# Editing a minibinder against a LAGLIDADG homing endonuclease

The target is a LAGLIDADG domain-containing homing endonuclease protein from a marine sediment metagenome.

Target sequence: MCLEAYAAGIMDGDGSIQIQELHDRRTPVTKTRYRFIIYLAGCERAPIDLLCDQWGGGICETQTLTGRSYFKWWVMGDKATRFLEDILPYLVGKTDQALLALEFQHKDRDATDDKAMRARMRTLATRGKNSVTA

Starting design, an 85-residue minibinder: GKKAFLEDLLKFHEDALKEAGLEKDEEAMDLKYLINGQIKDVEEGEEVTDEDIENTVMQVLRYFKMNSGDEEILSRLKALRRAFQ

Predicted structure:
């Protein structure tokens, strides 16, 4: 089994690629920074452990009010970049979002460009959810 | 609603960092900045989904599990999480 193809399938179904705003209010000059992050949720621990073992990141387990366990995995920074590069050949539904995230990581530009890229990412995430044709 | 909860989460995060002696930890500061970013989004009329907030709460929860282990801090965070509308 190709682990990268497996991870791409999970990512297409249950993953989220986001550009997050980090806002620092305490400095004399208010600064806003942006980072990209990947989240993935699942009801089973084993797939989440495979992702974390291969690409790193954080895992948190929680329970619903009915006691059912579920898990979140997230990865950011260089590890998230490597994750996207590894799985990109196998992505179907989130290919454009992954390409935008990789563009975000490689650009040399100010925070104004980052805000626009975040807006594009949010649009792509909505479009992907609405891509199923009648 | 969402702004009030995020403000409560920020207050909790700051108080817990002080109690645990983690006020200057880089990851802790980034989580504070993330919460502030979500508050700013709500103030500017940008959508902040329930899932966005849950993801932030789970990062804060894991942070204190890994860096403090203080069961009182964890219990307060879990109580805050349960007190949604």
């Amino acid at each position: 089994m190709c682990l990268e193809a497996y991870a791409a399938g999970i990512m297409d179904g249950d993953g989220s690629i986001q550009i997050q705003e980090l806002h620092d209010r305490r400095t004399p000059v208010t600064k806003t920074r942006y980072r990209f992050i990947i989240y993935l949720a699942g009801c089973e621990r084993a797939p989440i452990d495979l992702l974390c073992d291969q690409w790193g990141g954080g895992i948190c387990e929680t329970q619903t009010l009915t006691g059912r366990s579920y898990f979140k995995w997230w990865v950011m920074g260089d590890k998230a970049t490597r994750f996207l590069e590894d799985i990109l050949p196998y992505l179907v539904g989130k290919t454009d979002q992954a390409l935008l995230a990789l563009e975000f990581q490689h650009k040399d530009r100010d925070a104004t460009d980052d805000k626009a890229m975040r807006a594009r990412m949010r649009t792509l995430a909505t479009r992907g959810k609405n891509s199923v044709t009648a | 609603g969402k702004k009030a909860f995020l403000e409560d989460l920020l207050k909790f995060h700051e108080d817990a960092l002080k109690e645990a002696g983690l006020e200057k930890d880089e990851e802790a500061m980034d989580l504070k900045y993330l919460i502030n970013g979500q508050i700013k989004d709500v103030e500017e009329g940008e959508e902040v989904t329930d899932e966005d907030i849950e993801n932030t709460v789970m990062q804060v929860l894991r942070y204190f599990k890994m860096n403090s282990g203080d069961e009182e801090i964890l219990s307060r965070l879990k109580a805050l999480r349960r007190a949604f509308q």

Nothing here was measured: all structures and effects on binding are computed.

The binder's second helix lies along target residues 20 to 26, where a strand runs into a loop. Its third helix crosses the target's sheet at Y39, C60, K72 and W74. The loop between these helices approaches target R122, and the fourth helix reaches target T62 and Y70.

Each variant is made by editing the parent, the best binder so far, and replaces it only if predicted to bind better.

## N to E at position 55

Is this edit expected to increase affinity?

Result: No, a large decrease is expected. Binder N55, in the third helix, rests against target Y39 and hydrogen-bonds to K72. Glutamate could in principle pair with that lysine, but the variant cannot be placed reliably. Extra length or charge may be the obstacle.

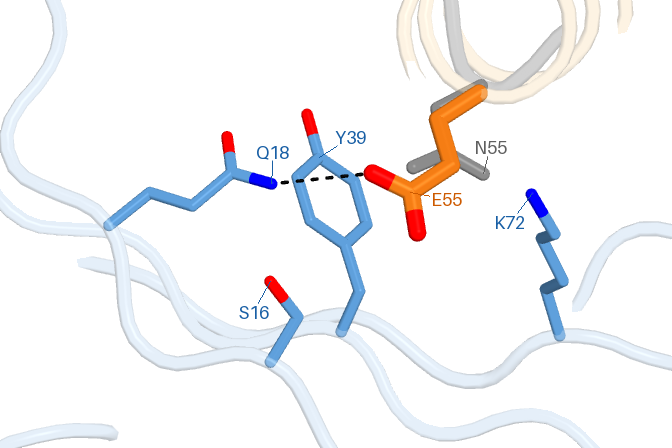
N to E at position 55 near target Q18, Y39 and K72, with the old side chain gray, the new one orange and target residues blue. Each close-up shows one of several predicted models, with close polar atoms joined by dashes; some don't hold up in repeat predictions, and the text doesn't count them.

## K to R at position 32, L to K at position 34

Which is predicted to bind more strongly, variant or parent?

Result: The parent, by far. In the second helix, K32 sits near the like-charged target R26, while L34 lies against target Q20 and L22. The edits keep the first charge and add another at a hydrophobic contact. No dependable pose emerges, and either edit could be responsible.

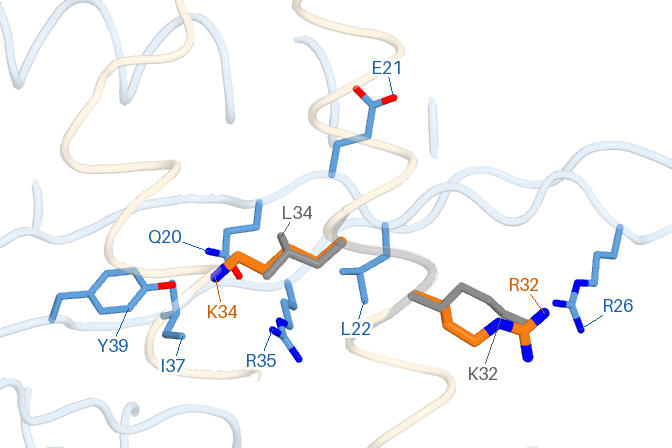
The edits at 32 and 34, overlaid on the parent's pose, near target Q20, L22 and R26.

## N to Q at position 55

Is this variant predicted to bind more strongly?

Result: No, it appears much weaker, and its placement is uncertain. Glutamine keeps the amide that asparagine offers target K72 but is one carbon longer. Since glutamate also fares badly, length seems to matter beside target Y39, whatever the charge.

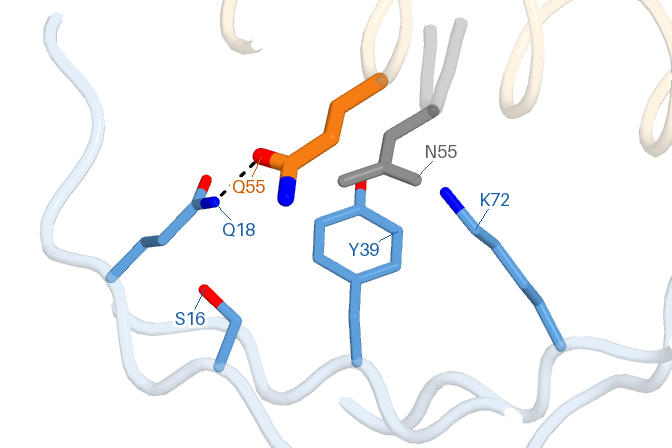
N to Q at position 55 near target Q18, Y39 and K72.

## K to E at position 32, E to W at position 46

Could these edits give the binder a tighter hold?

Result: No, a far looser hold is predicted. One reverses the charge near target R26; the other puts a bulky ring in the binder loop, where E46 grazes target R122. Without a trustworthy pose, neither can be singled out.

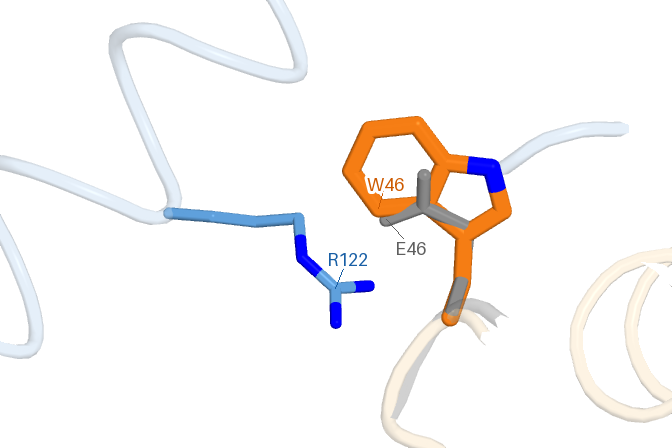
E to W at position 46, overlaid on the parent's pose, beside target R122.

## E to D at position 46

Would this edit hurt the binder's grip?

Result: Yes, it is predicted to weaken binding greatly. The shorter acid brushes target R122 much as glutamate does. Elsewhere, binder R81 loses its hydrogen bond to target Y70, but the contacts do not explain so large a drop.

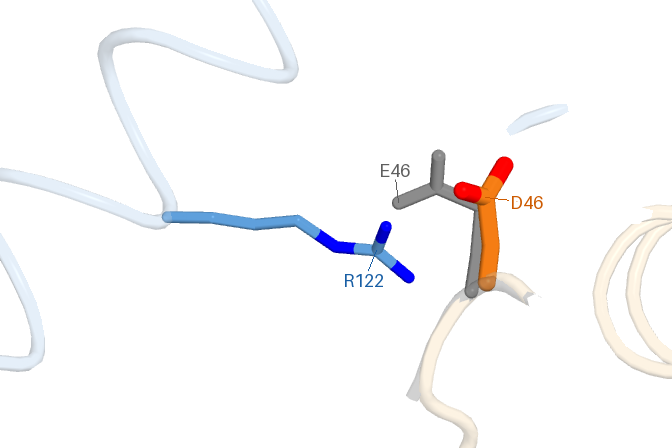
E to D at position 46 beside target R122.

## N to D at position 55, M to F at position 58

Do these edits improve complementarity at the interface?

Result: No, computed binding worsens sharply, with no reliable pose. Aspartate keeps the length of N55 but adds charge. Phenylalanine replaces a flexible methionine that nestles against target C60, T62 and K72. The charge or the rigid ring could be the problem.

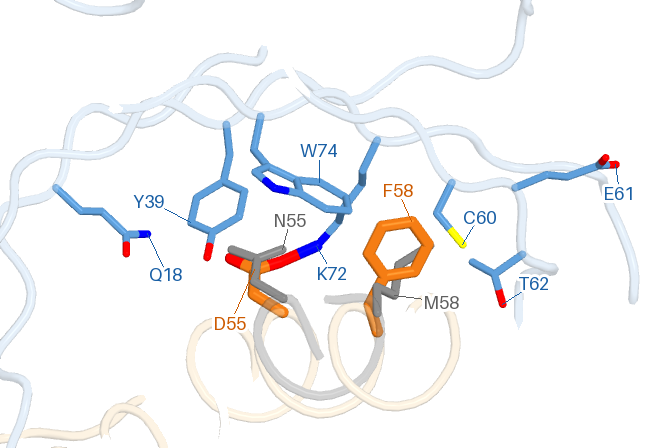
The edits at 55 and 58 near target Y39, C60, T62 and K72.

## L to H at position 34, G to R at position 37

Are these edits expected to increase affinity?

Result: No, a large decrease is expected, and the binding position is uncertain. Histidine is more polar than the leucine facing target L22. Binder G37 skims target E21 and H23, perhaps leaving little room for arginine. The two effects cannot be separated.

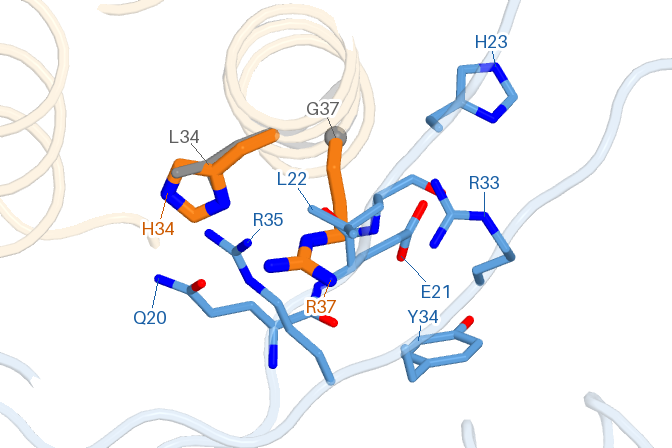
The edits at 34 and 37, overlaid on the parent's pose, near target Q20, E21, L22 and H23.

## L to F at position 34, D to E at position 52

Does the variant or the parent bind more strongly in the prediction?

Result: The parent, by a wide margin. Both edits keep the general chemistry but add size, at L34 against target Q20 and L22, and at D52, which hydrogen-bonds to target Q18. Crowding at either site is plausible, though no firm pose is available to show it.

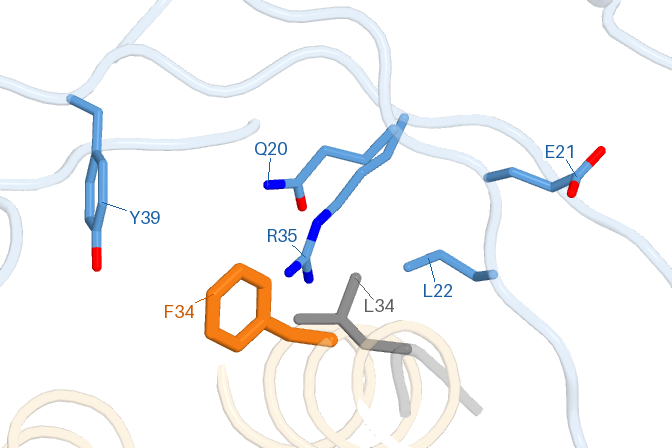
L to F at position 34 near target Q20, E21 and L22.

## R to I at position 62, K to R at position 65

Is stronger binding predicted for this variant?

Result: No, it appears far weaker and lacks a settled pose. Binder R62 lies against target G58 and W74 and hydrogen-bonds to the backbone of I59, a bond isoleucine's side chain cannot make. Binder K65 only grazes target E61, so position 62 is the likelier cause, though it is not isolated.

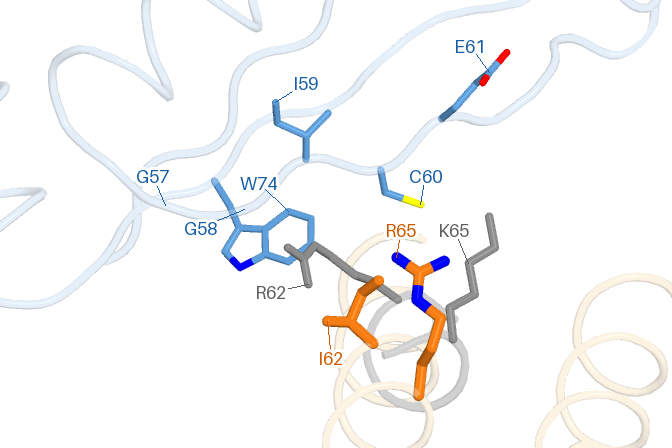
The edits at 62 and 65 near target G58, I59, E61 and W74.

## K to E at position 32

Could this edit alone tighten the hold?

Result: No, the predicted hold is far looser, with no credible placement. Swapping repulsion from target R26 for attraction sounds helpful, and the contacts do not explain the loss. This edit could by itself account for the earlier drop when paired with W46.

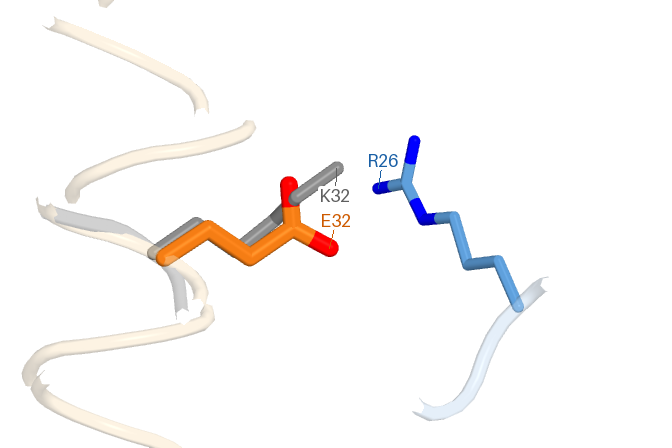
K to E at position 32, overlaid on the parent's pose, beside target R26.

## Q to E at position 59

Would this edit weaken the binder's grip?

Result: No, it is predicted to improve it, and the variant becomes the parent. Binder Q59 hydrogen-bonds to target Y39 and leans on W74. Glutamate, nearly identical in shape, keeps both, settles against Y39 and adds a salt bridge to target R35. That charge pair probably outweighs the hydrogen bonds lost from binder D52 to target Q18 and from binder E54 and R81 to target Y70.

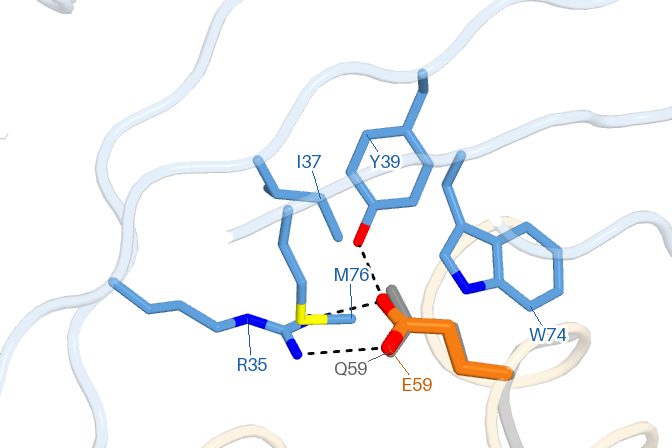
Q to E at position 59 near target R35, Y39 and W74.

## E to I at position 59, R to K at position 81

Do these edits make a better interface?

Result: No, predicted binding worsens greatly. Isoleucine still touches target Y39 and W74 but forms neither the R35 salt bridge nor the Y39 hydrogen bond. In the fourth helix, K81 keeps arginine's hydrogen bond to target T62 but loses the one to the Q63 backbone. Binder D52 regains target Q18, while binder E43 loses target R25. The missing acid at 59 is a likely contributor.

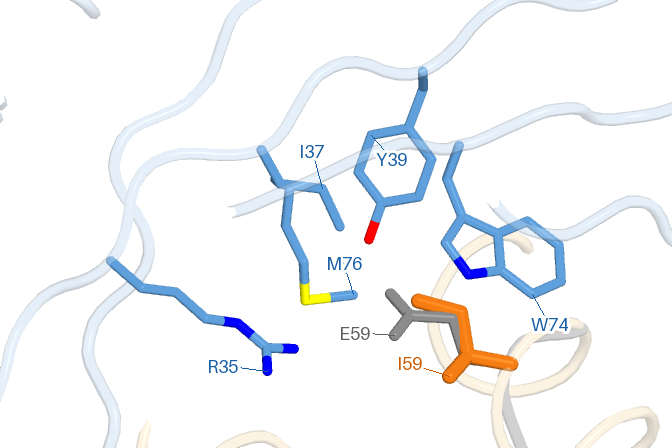
E to I at position 59 near target R35, Y39 and W74.

## K to R at position 40, N to K at position 55

Is higher affinity expected from these edits?

Result: No, a steep decrease is expected, without a reliable pose. Binder K40 touches target H23 and forms a salt bridge with E21, which arginine might preserve. Lysine at 55 brings length and positive charge beside target K72. That fits the earlier losses there, although R40 may contribute.

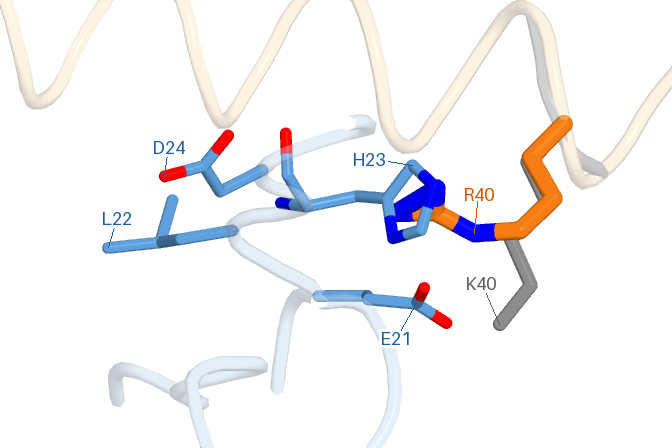
K to R at position 40, overlaid on the parent's pose, near target E21 and H23.

## K to V at position 32, Y to D at position 33

Which has the stronger predicted binding, variant or parent?

Result: The variant appears stronger and becomes the parent. Like tyrosine, D33 lies along target L22, H23 and D24, with a backbone hydrogen bond to H23. It adds salt bridges to target R26 and R33, despite sitting near the acidic D24. V32 just brushes target R26, where K32 had no lasting contact in the parent, and binder M29 now meets R26 too. The new charge pairs plausibly help, but the edits share the credit.

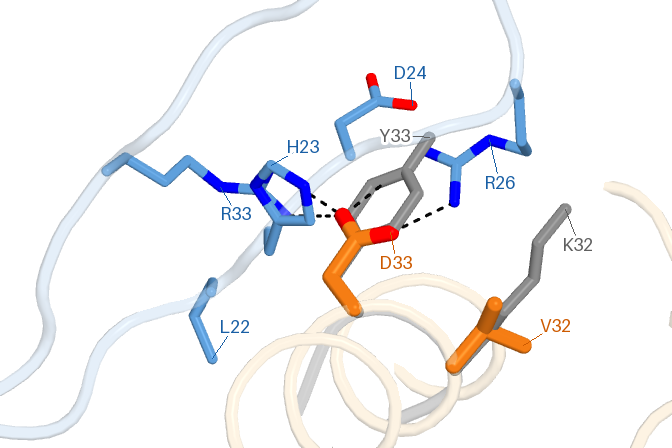
The edits at 32 and 33 near target H23, D24, R26 and R33.

## D to R at position 33, N to K at position 36

Is this variant predicted to bind more tightly?

Result: No, it appears much weaker, and its pose is uncertain. Arginine replaces the acid that pairs with target R26 and R33, while lysine replaces an asparagine touching target H23 and R25. Repulsion from this arginine-rich patch could arise from either edit.

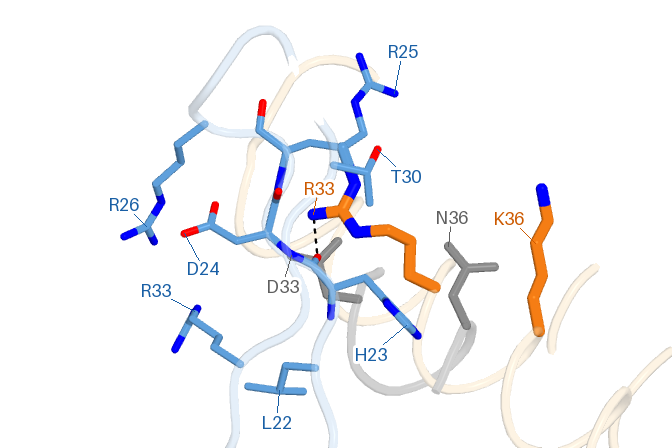
The edits at 33 and 36 near target H23, R25, R26 and R33.

## E to L at position 47, E to Q at position 54

Could these edits tighten the hold on the target?

Result: No, the predicted hold stays similar, so the parent is kept. Loop position 47 hydrogen-bonds to target R122 through its backbone, and leucine preserves that. Q54 loses the hydrogen bond E54 makes to target Y70, suggesting that this bond is dispensable.

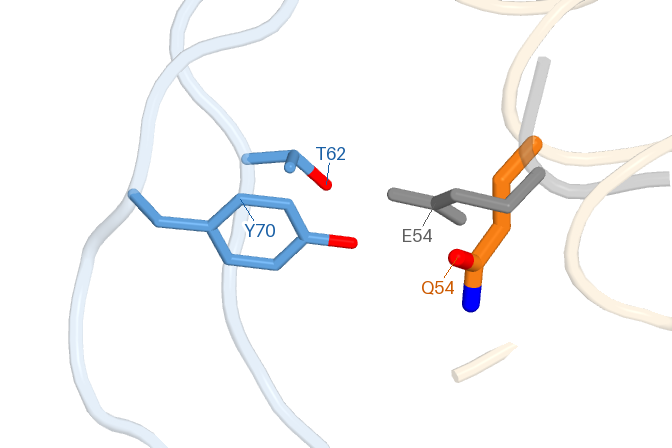
E to Q at position 54 near target T62 and Y70.

## D to F at position 30, G to Y at position 37

Would these edits hurt the grip?

Result: Yes, much weaker binding is predicted, with no dependable placement. Binder D30 touches target L22 and forms a salt bridge with target R33, which phenylalanine cannot do. Tyrosine adds bulk where G37 passes target E21 and H23. Either could explain the loss.

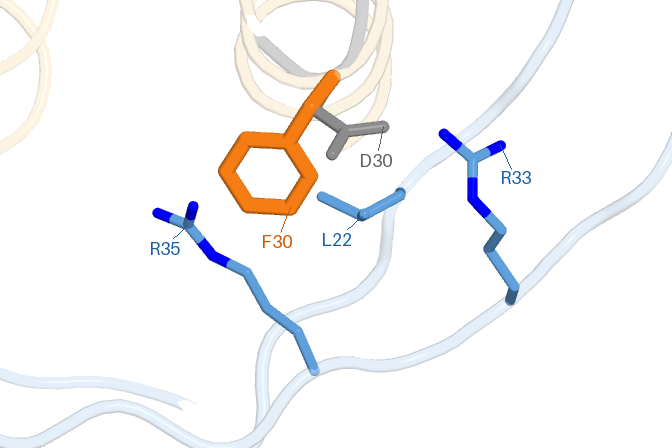
D to F at position 30, overlaid on the parent's pose, near target L22 and R33.

## E to Q at position 59, R to M at position 62

Do these edits improve the fit to the target?

Result: No, computed binding is far worse. Q59 hydrogen-bonds to target R35 and Y39, but the salt bridge is gone. M62 touches target C60 and W74 without arginine's hydrogen bond to the I59 backbone. Binder M58 also loses target W74, and binder L61 loses target C60. Reversing the earlier gain at 59 probably costs something, and M62 may add to it.

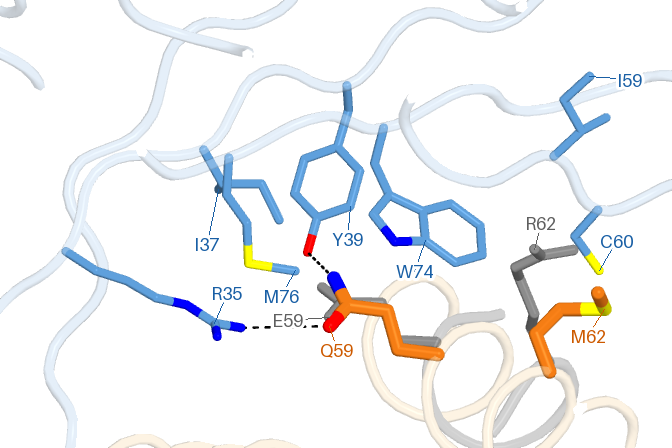
The edits at 59 and 62 near target R35, Y39, I59 and W74.

## E to L at position 46, R to Y at position 81

Are these edits expected to raise affinity?

Result: Yes, an increase is expected, and both are kept. In this parent, E46 forms a salt bridge with target R122 and R81 hydrogen-bonds to the target Q63 backbone. L46 only skims target R118 and R122, and Y81 makes no lasting contact. Binder E54 trades its hydrogen bond to target Y70 for a salt bridge with K72. That may help, but the contacts do not clearly explain the gain or assign it to either edit.

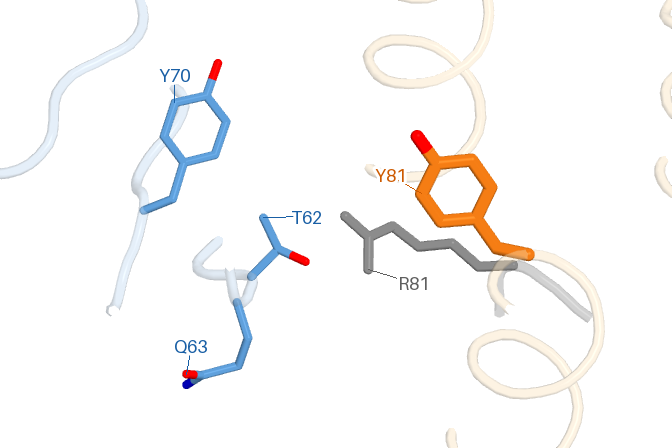
R to Y at position 81 near target T62, Q63 and Y70.

## What this target wants from a binder

The best design overall: GKKAFLEDLLKFHEDALKEAGLEKDEEAMDLVDLINGQIKDVEEGLEVTDEDIENTVMEVLRYFKMNSGDEEILSRLKALYRAFQ

It carries V32, D33, L46, E59 and Y81. Its interface is modelled with confidence, and it is predicted to bind far better than the start.

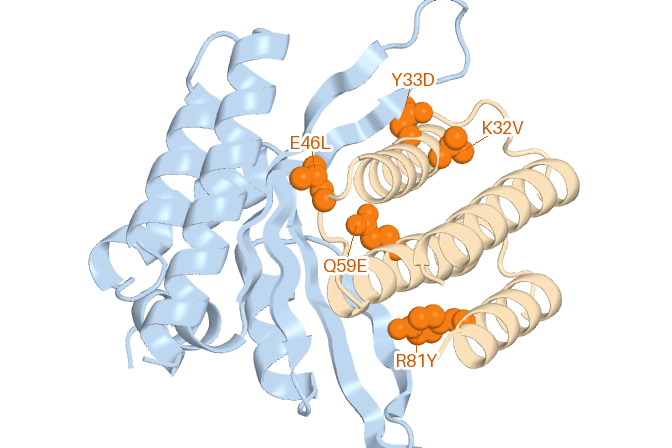
The final complex, with the target pale blue, the binder pale orange and side chains that differ from the start as orange spheres.

The predictions favor well-placed acids facing the target's basic residues. The clearest case is binder E59, which reaches target R35 while lying against Y39 and W74. Binder D30 and D33 engage target R33, with D33 also reaching R26. Binder D41 pairs with target R118, and binder E51 and E54 with target K72. In the opposite charge arrangement, binder K40 pairs with target E21.

Shape appears to matter too. The predictions favor short, neutral asparagine at binder position 55. They also support keeping leucine at 34, glycine at 37, flexible methionine at 58 and arginine at 62 for its bond to the target backbone, although those positions were only edited in pairs. Positions 46, 47 and 81 can accept uncharged, largely hydrophobic side chains.

The predictions argue against lengthening residue 55, removing the acid at 59, or adding positive charge at 33 and 36. Nor is an acid near an arginine automatically useful: E32 and D46 each bring a large predicted loss on their own.